Biochemist: Two sequences first. The target is a thioredoxin family protein from Cyanophyceae, and this may be just one domain of it: MTSLELTPTAIGSYAPDFEIRGTDSEVHHLARYLEKFKAVAVVFMANTSTDVKMYIEQLKTLQNSLQGQGFTLIGINPHDGNQDPSESFENMKKFATEQKLNFPYLWDSTQDVTRSFGATKIPTVFLLDATSKVRYRGAIDDNSPTGVKEEYLVKAIAALLKGEEIETTTTEAVGSEVRWR
The starting binder, a minibinder of 66 residues: MLELSYLFSEEEVEDLFRSPDFEAAAERAFERYQAYQEKYGWERLRQTPEAFIRRLFRLRELYLEQ
What does the binder sit against?

Structural biologist: A mixed surface. The target offers a loop at Tyr14 to Asp17, a strand from Glu19 to Val27, a helix around Ala31 to Glu35, and a patch at Thr110 and Asp112. Asp17, Glu19, Glu35 and Asp112 are acidic, Arg21 and Arg32 are basic, and Leu30, Ala31 and Leu34 are greasy. Everything we discuss, structures and effects on binding alike, is computed by a structure prediction model scoring the interface; none of it is measured.

Biochemist: The first candidate is Leu2Glu/Glu11Lys/Trp42Gly/Leu45Phe. In the binder's loops, Leu2 rests on target Val27, Trp42 covers His29, Ala31 and Arg32 and hydrogen-bonds Glu35, and Leu45 nestles among Asp17, Leu30, Ala31, Leu34 and Ser132. Glu11, in helix 1, has no steady contact. Does this make a better or a worse binder?

Structural biologist: A much worse one, by prediction, so the starting sequence remains the working design. The model can't place the variant reliably, so there are no new contacts to interpret. Glycine has no side chain to replace Trp42's broad contact, which may be part of the cost, but the four changes can't be separated.

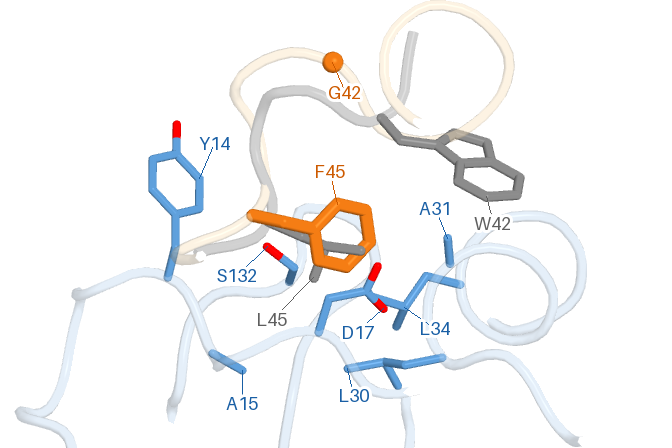
Close-up of Leu45Phe and Trp42Gly, with the old side chains in gray, the new ones in orange and target residues, including Ala31, Leu34 and Ser132, in blue. In every panel, a dashed line is a polar contact in that particular model; some don't hold up in repeat predictions, and the text doesn't count them.

Biochemist: Next is Tyr33Lys alone. Tyr33, in helix 2, hydrogen-bonds target Asp17. Is the change bad news for binding?

Structural biologist: Yes, predicted binding suffers, and the working design stays put. Yet Lys33 forms salt bridges with both Asp17 and Glu19, as a positive charge should. Elsewhere, binder Arg46 loses its hydrogen bond to the backbone of Tyr14, and Trp42 moves off Arg32 towards Leu34. Perhaps those losses outweigh the new charge pairs.

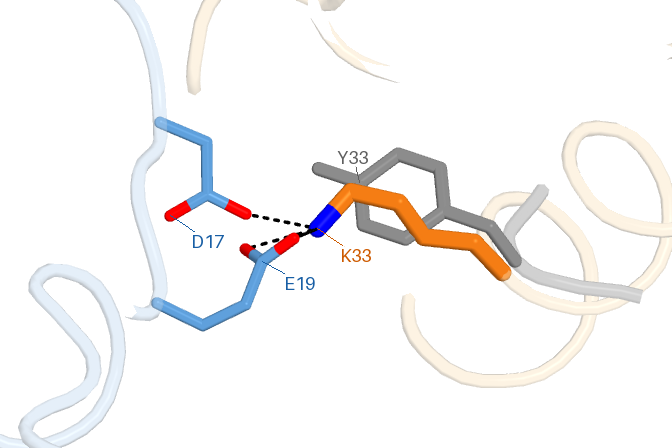
Close-up of Tyr33Lys with target residues Asp17 and Glu19.

Biochemist: Now Gln37Lys, one helical turn along. Gln37 makes only slight contact with Asp17. Rank it against the working design: which is predicted to bind more strongly?

Structural biologist: Neither; the model rates them about equal, and the change isn't kept. Lys37 does gain salt bridges with Asp17 and Glu19. Such charge pairs at an exposed surface may add little on their own.

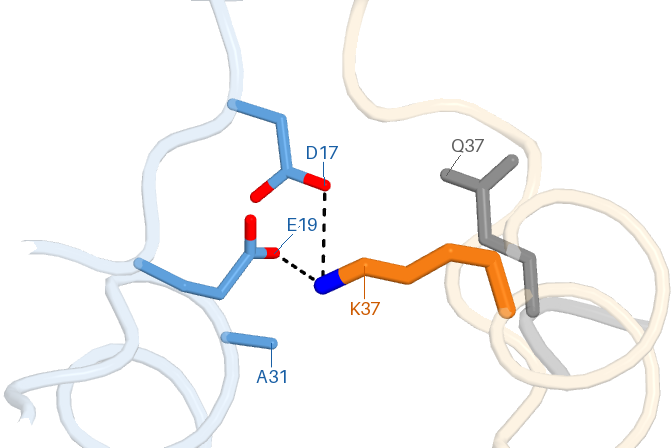
Close-up of Gln37Lys with target residues Asp17, Glu19 and Ala31.

Biochemist: The next candidate is Glu3Lys/Tyr36Phe/Arg44His/Arg55Phe. Glu3 forms a salt bridge with target Arg21, Tyr36 just reaches Arg32, and Arg44 lies against Tyr14. Arg55, in helix 3, pairs with Glu19 and also contacts Thr110 and Asp112. Could this boost the binder's avidity?

Structural biologist: No, the model predicts weaker binding, and by a wide margin, so nothing carries over. The variant has no trustworthy placement. Glu3Lys would set a positive charge where a negative one met Arg21, and Arg55Phe removes the charge facing Glu19. Either could hurt, but the group doesn't say which does.

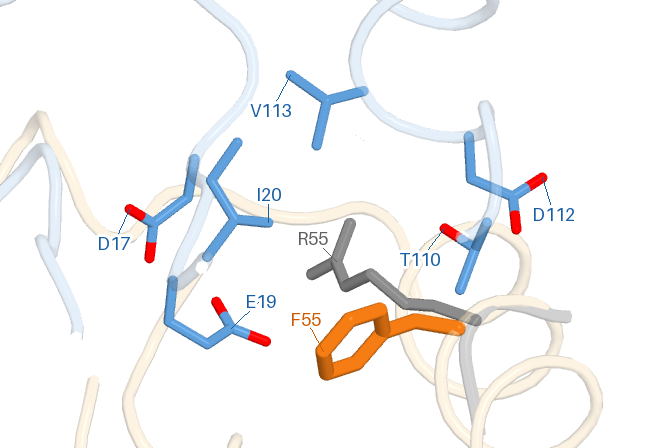
Close-up of Arg55Phe, the variant laid onto the earlier design's pose, with target residues including Glu19, Thr110 and Asp112.

Biochemist: Then Tyr40His, in helix 2. Tyr40 has no steady contact with the target. Better or worse?

Structural biologist: A far better binder, the model predicts, so His40 enters the working design. His40 doesn't touch the target either. Instead the whole binder settles differently: Gln37 now hydrogen-bonds Asp17 and Trp42 reaches Leu34, while Glu3 gives up its salt bridge with Arg21. The contacts don't really explain so large a gain.

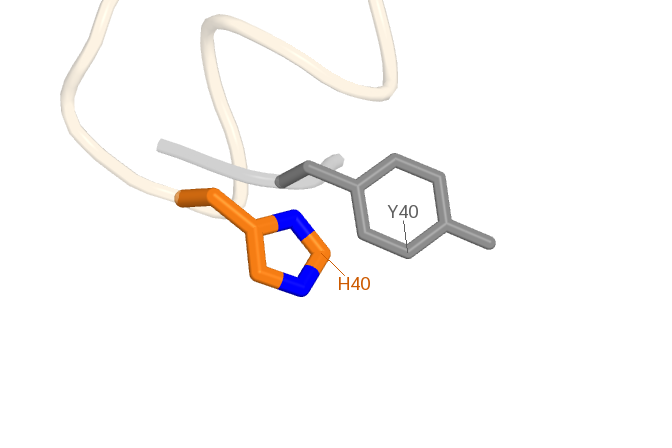
Close-up of Tyr40His, where no target residue is close enough to be drawn.

Biochemist: With His40 in place, take Tyr33Lys again. Tyr33 still hydrogen-bonds Asp17. Is it bad news here?

Structural biologist: Yes, predicted binding falls sharply, and Tyr33 stays. Lys33 again pairs with Asp17 and Glu19, and Glu3 regains Arg21. But Arg44 and Arg46 lose hydrogen bonds to Tyr14, and Gln47 loses one to Glu19. As before, the cost may lie in those neighboring contacts.

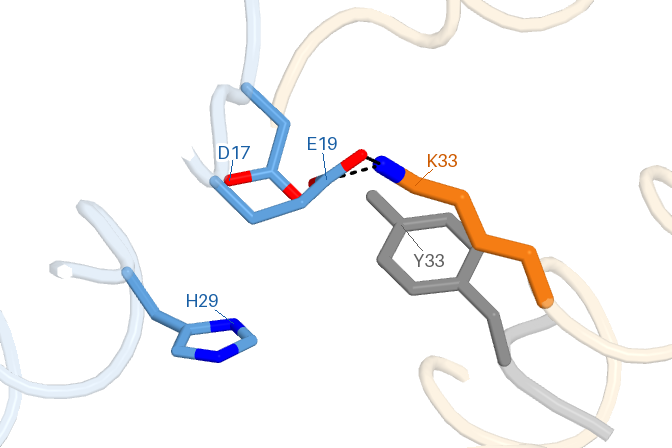
Close-up of Tyr33Lys in the design carrying His40, with target residues Asp17, Glu19 and His29.

Biochemist: Arg55Tyr, by itself. Arg55 has its salt bridge with Glu19 and lies against Thr110 and Val113. Which is predicted to bind more strongly, this or the working design?

Structural biologist: The working design, by a large margin, so Arg55 stays. The variant can't be placed with confidence. Tyrosine lacks the positive charge that answers Glu19, which is a plausible cost in this sequence.

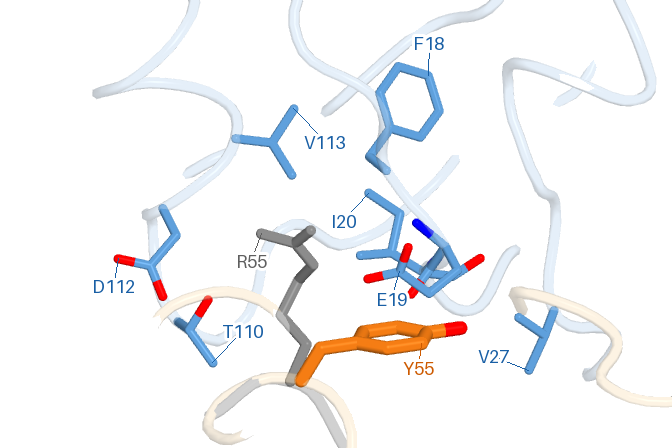
Close-up of Arg55Tyr, the variant laid onto the earlier design's pose, with target residues including Glu19, Ile20 and Thr110.

Biochemist: Next, Met1Tyr/Phe52Lys/Arg58Glu/Leu62Gln. Met1 touches target Val27. In helix 3, Phe52 lies along Glu19, Arg58 along Thr110 and Leu62 along Arg21. Could the set raise avidity?

Structural biologist: No, the set is predicted to weaken binding greatly, and the working design is unchanged. No reliable placement emerges. Two greasy side chains become polar or charged and one charge is reversed, so lost packing is a fair suspicion, though no single change can be blamed.

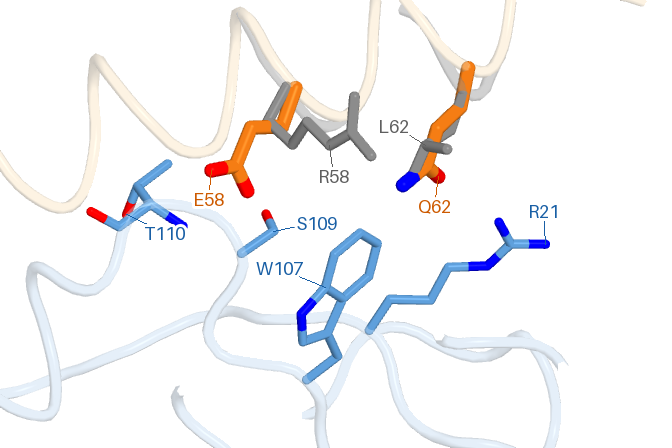
Close-up of Arg58Glu and Leu62Gln, the variant laid onto the earlier design's pose, with target residues Arg21, Trp107, Ser109 and Thr110.

Biochemist: Met1Gln/Gln37Lys/Leu45Phe/Gln47Tyr, then. Met1 contacts Val27, Gln37 hydrogen-bonds Asp17 and Arg32, and Gln47 hydrogen-bonds Glu19. Leu45 sits among Ala15, Asp17, Ala31, Leu34 and Ser132. Better or worse?

Structural biologist: Much worse, according to the model, and none of it is adopted. The interface can't be resolved. Phenylalanine is bulkier than leucine and may not fit the space at 45, but the other three changes leave that unproven.

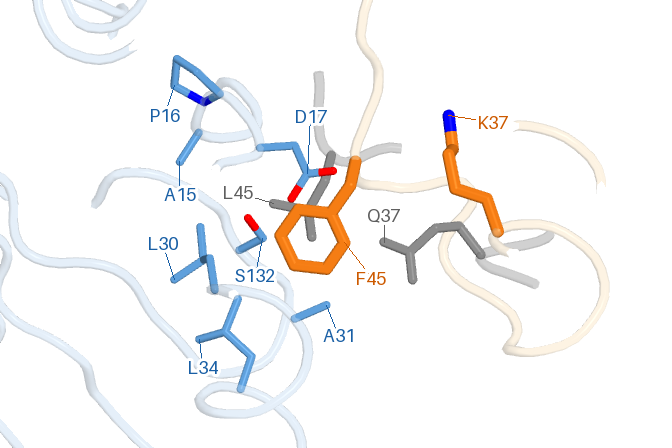
Close-up of Leu45Phe and Gln37Lys with target residues including Asp17, Ala31, Leu34 and Ser132.

Biochemist: Consider Tyr6Phe/Arg54His/Arg55Gln/Leu62Tyr. Tyr6 lies on target His29 and Arg32, Arg54 forms a salt bridge with Asp112, Arg55 forms one with Glu19, and Leu62 touches Arg21. Is that bad news?

Structural biologist: Yes, predicted binding drops heavily, and the working design holds. Again there is no dependable placement. Glutamine is neutral and histidine is often so, which could weaken the pairing with Glu19 and Asp112. The shares of the four changes remain unknown.

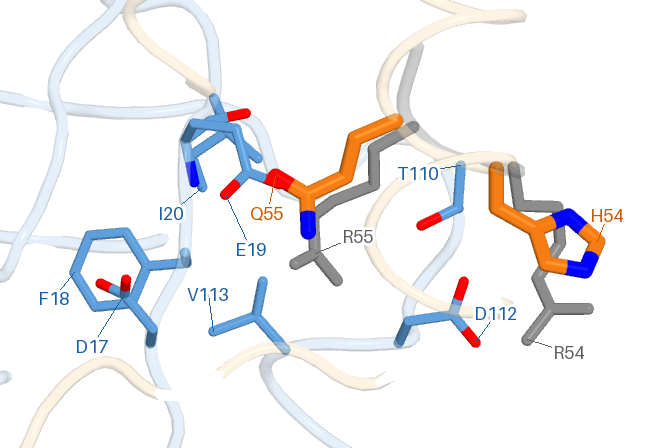
Close-up of Arg55Gln and Arg54His, the variant laid onto the earlier design's pose, with target residues including Glu19, Thr110 and Asp112.

Biochemist: Now Tyr33Lys/Gln37Arg together. Tyr33 hydrogen-bonds Asp17, and Gln37 hydrogen-bonds Asp17 and Arg32. Rank the pair against the working design.

Structural biologist: The variant is predicted to be stronger, so Lys33 and Arg37 join His40 in the working design. Lys33 pairs with Asp17 and Glu19, and Arg37 with Asp17. The binder shifts, and Glu3 recovers its salt bridge with Arg21. Lys33 alone fared badly in this same background, so adding Arg37 is what turns the predicted result, perhaps by strengthening the positive patch facing those acids. Arg37 without Lys33 is untested.

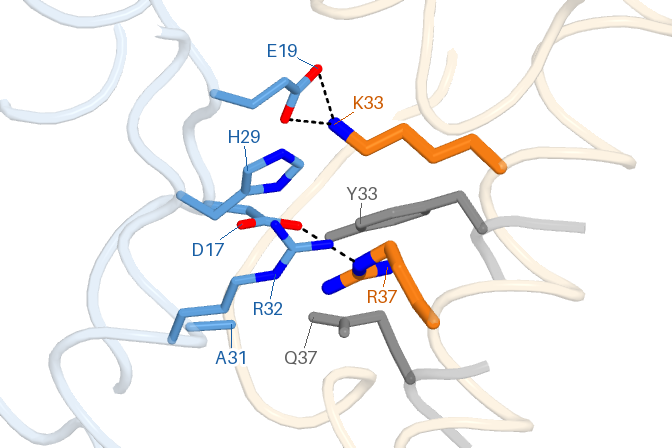
Close-up of Gln37Arg and Tyr33Lys with target residues including Asp17, Glu19 and Arg32.

Biochemist: From there, Arg37Phe/Trp42Phe/Arg44Ala/Arg46Lys. Arg37 pairs with Asp17. Trp42 covers His29, Ala31 and Arg32 and hydrogen-bonds Glu35. Arg44 lies on Tyr14. Arg46 hydrogen-bonds Thr9 and the backbone of Ser116, rests on Pro16, and pairs backbone to backbone with Ala15 and Asp17. Could this boost avidity?

Structural biologist: No, predicted binding is much weaker, and all four are dropped. Phe37 touches Asp17 and Ala31 but has no charge to offer. Phe42 still covers Ala31 and Arg32 but loses the hydrogen bond to Glu35. Ala44 makes only faint contact, and Lys46 keeps just Tyr14. The combined loss of polar contacts is a likely reason.

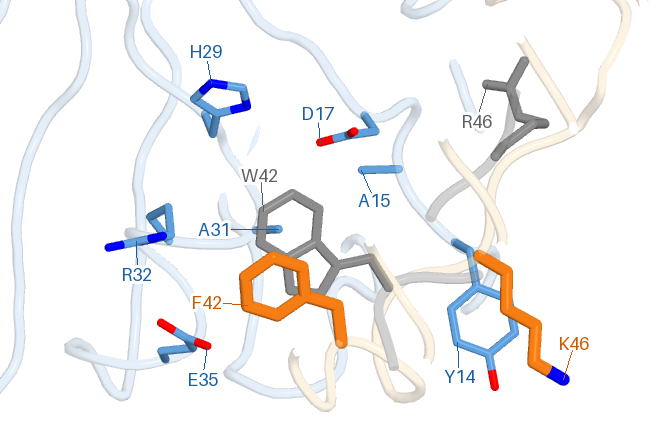
Close-up of Trp42Phe and Arg46Lys with target residues including Tyr14, Asp17, Ala31 and Glu35.

Biochemist: Lys33Val/Arg46Glu/Ala51Leu/Leu62Trp. Lys33 pairs with Asp17 and Glu19, and Arg46 has the contacts just described. Ala51 grazes Asp112 and Ser116, and Leu62 grazes Ser109. Better or worse?

Structural biologist: Far worse, on the model's reckoning, and the working design stands. The variant isn't placed convincingly. Two positive charges vanish near an acidic stretch, one of them becoming negative, which may well hurt; the two larger side chains could contribute too.

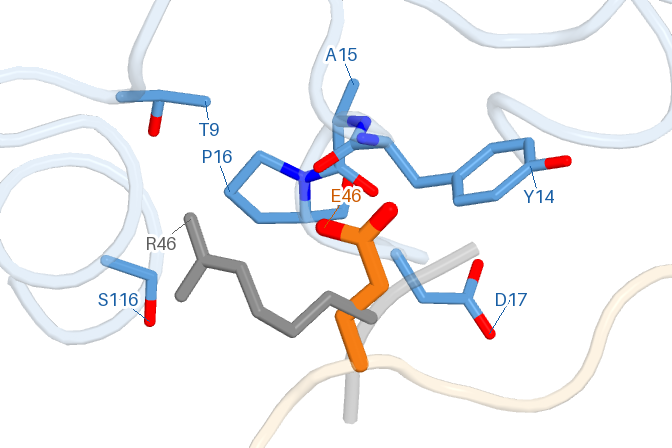
Close-up of Arg46Glu, the variant laid onto the earlier design's pose, with target residues including Thr9, Pro16, Asp17 and Ser116.

Biochemist: Arg44His/Arg46Val is next. Arg44 rests on Tyr14, and Arg46 still holds Thr9, Pro16 and the Ser116 backbone. Bad news?

Structural biologist: Yes, predicted binding suffers, and both arginines stay. His44 keeps Tyr14 and adds a hydrogen bond to Ser132. Val46 keeps the backbone pairing with Ala15 and Asp17, but its side chain can't hydrogen-bond, so Thr9 and Ser116 are lost. That loss is the likelier cost, though the changes weren't separated.

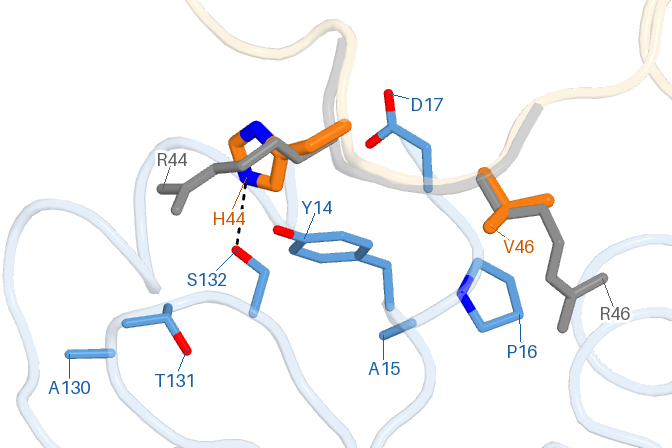
Close-up of Arg46Val and Arg44His with target residues including Tyr14, Ala15, Asp17 and Ser132.

Biochemist: And Leu2Glu/Arg55Tyr/Phe57Lys/Leu62Glu. Leu2 touches Arg21 and Val27. Arg55 pairs with Glu19, hydrogen-bonds its backbone, and contacts Thr110 and Asp112. Phe57 has no steady contact and Leu62 only brushes Ser109. Which is predicted to bind more strongly?

Structural biologist: The variant, so all four changes enter the working design. Glu2 gains a salt bridge with Arg21, despite sitting near the like-charged Glu26, and still touches Val27. Tyr55 gives up the salt bridge but keeps the hydrogen bond to Glu19's backbone and lies on Ile20. Lys57 and Glu62 make no steady contact. The new charge pair at Arg21 may help, but credit can't be divided.

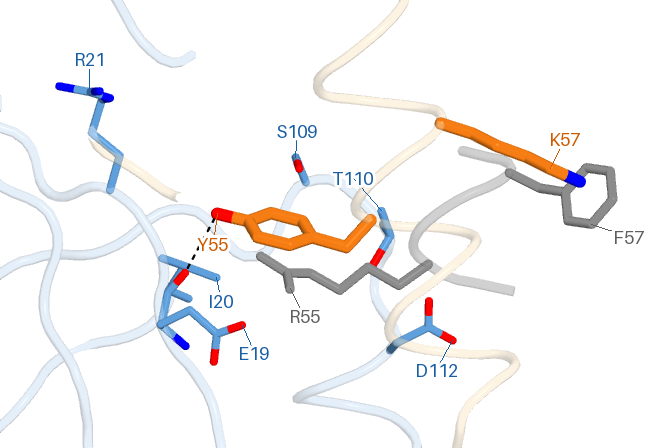
Close-up of Arg55Tyr and Phe57Lys with target residues including Glu19, Ile20, Thr110 and Asp112.

Biochemist: So which design comes out on top overall?

Structural biologist: That one, predicted to be far better than the start. It carries Leu2Glu, Tyr33Lys, Gln37Arg, Tyr40His, Arg55Tyr, Phe57Lys and Leu62Glu: MEELSYLFSEEEVEDLFRSPDFEAAAERAFERKQAYREKHGWERLRQTPEAFIRYLKRLREEYLEQ

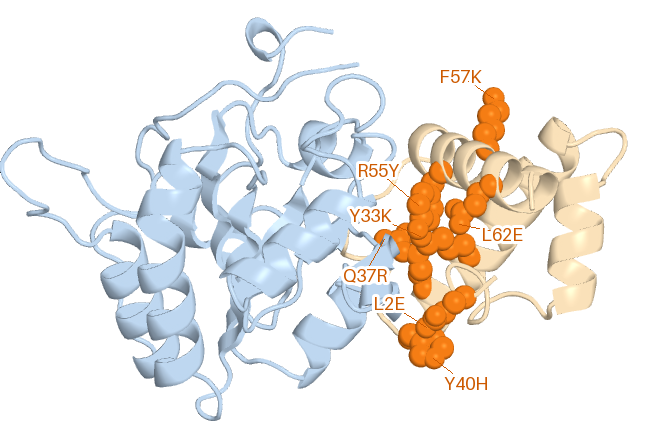
The whole final complex, target in pale blue and binder in pale orange, with the side chains that differ from the start shown as orange spheres.

Biochemist: What does this target want from a binder?

Structural biologist: The predictions favor positive charge facing Asp17 and Glu19, with Lys33 and Arg37 together; Lys33 without Arg37 lost ground twice, and Lys37 alone made no clear difference. They favor keeping Trp42 over Ala31 and Arg32 with its hydrogen bond to Glu35, and a leucine at 45 among Ala31, Leu34 and Ser132. Arg46 looks valuable for its hydrogen bonds near Thr9 and Ser116, with Arg44 beside it on Tyr14. Every replacement at these four positions came in a losing group, so the evidence is suggestive rather than clean.

Near Arg21, acids at 2 and 3 suit the charge, though Glu2 also appeared in a losing group. Arg54 opposite Asp112 and Arg58 by Thr110 are best left alone, on similarly shared evidence. Position 55 depends on context: tyrosine failed alone, then succeeded in a later background with three companions. His40 warns that a residue touching nothing can still matter greatly to the prediction. What to avoid, then, is stripping or reversing charge opposite the target's acids, shrinking Trp42, or judging a change by its new salt bridges alone.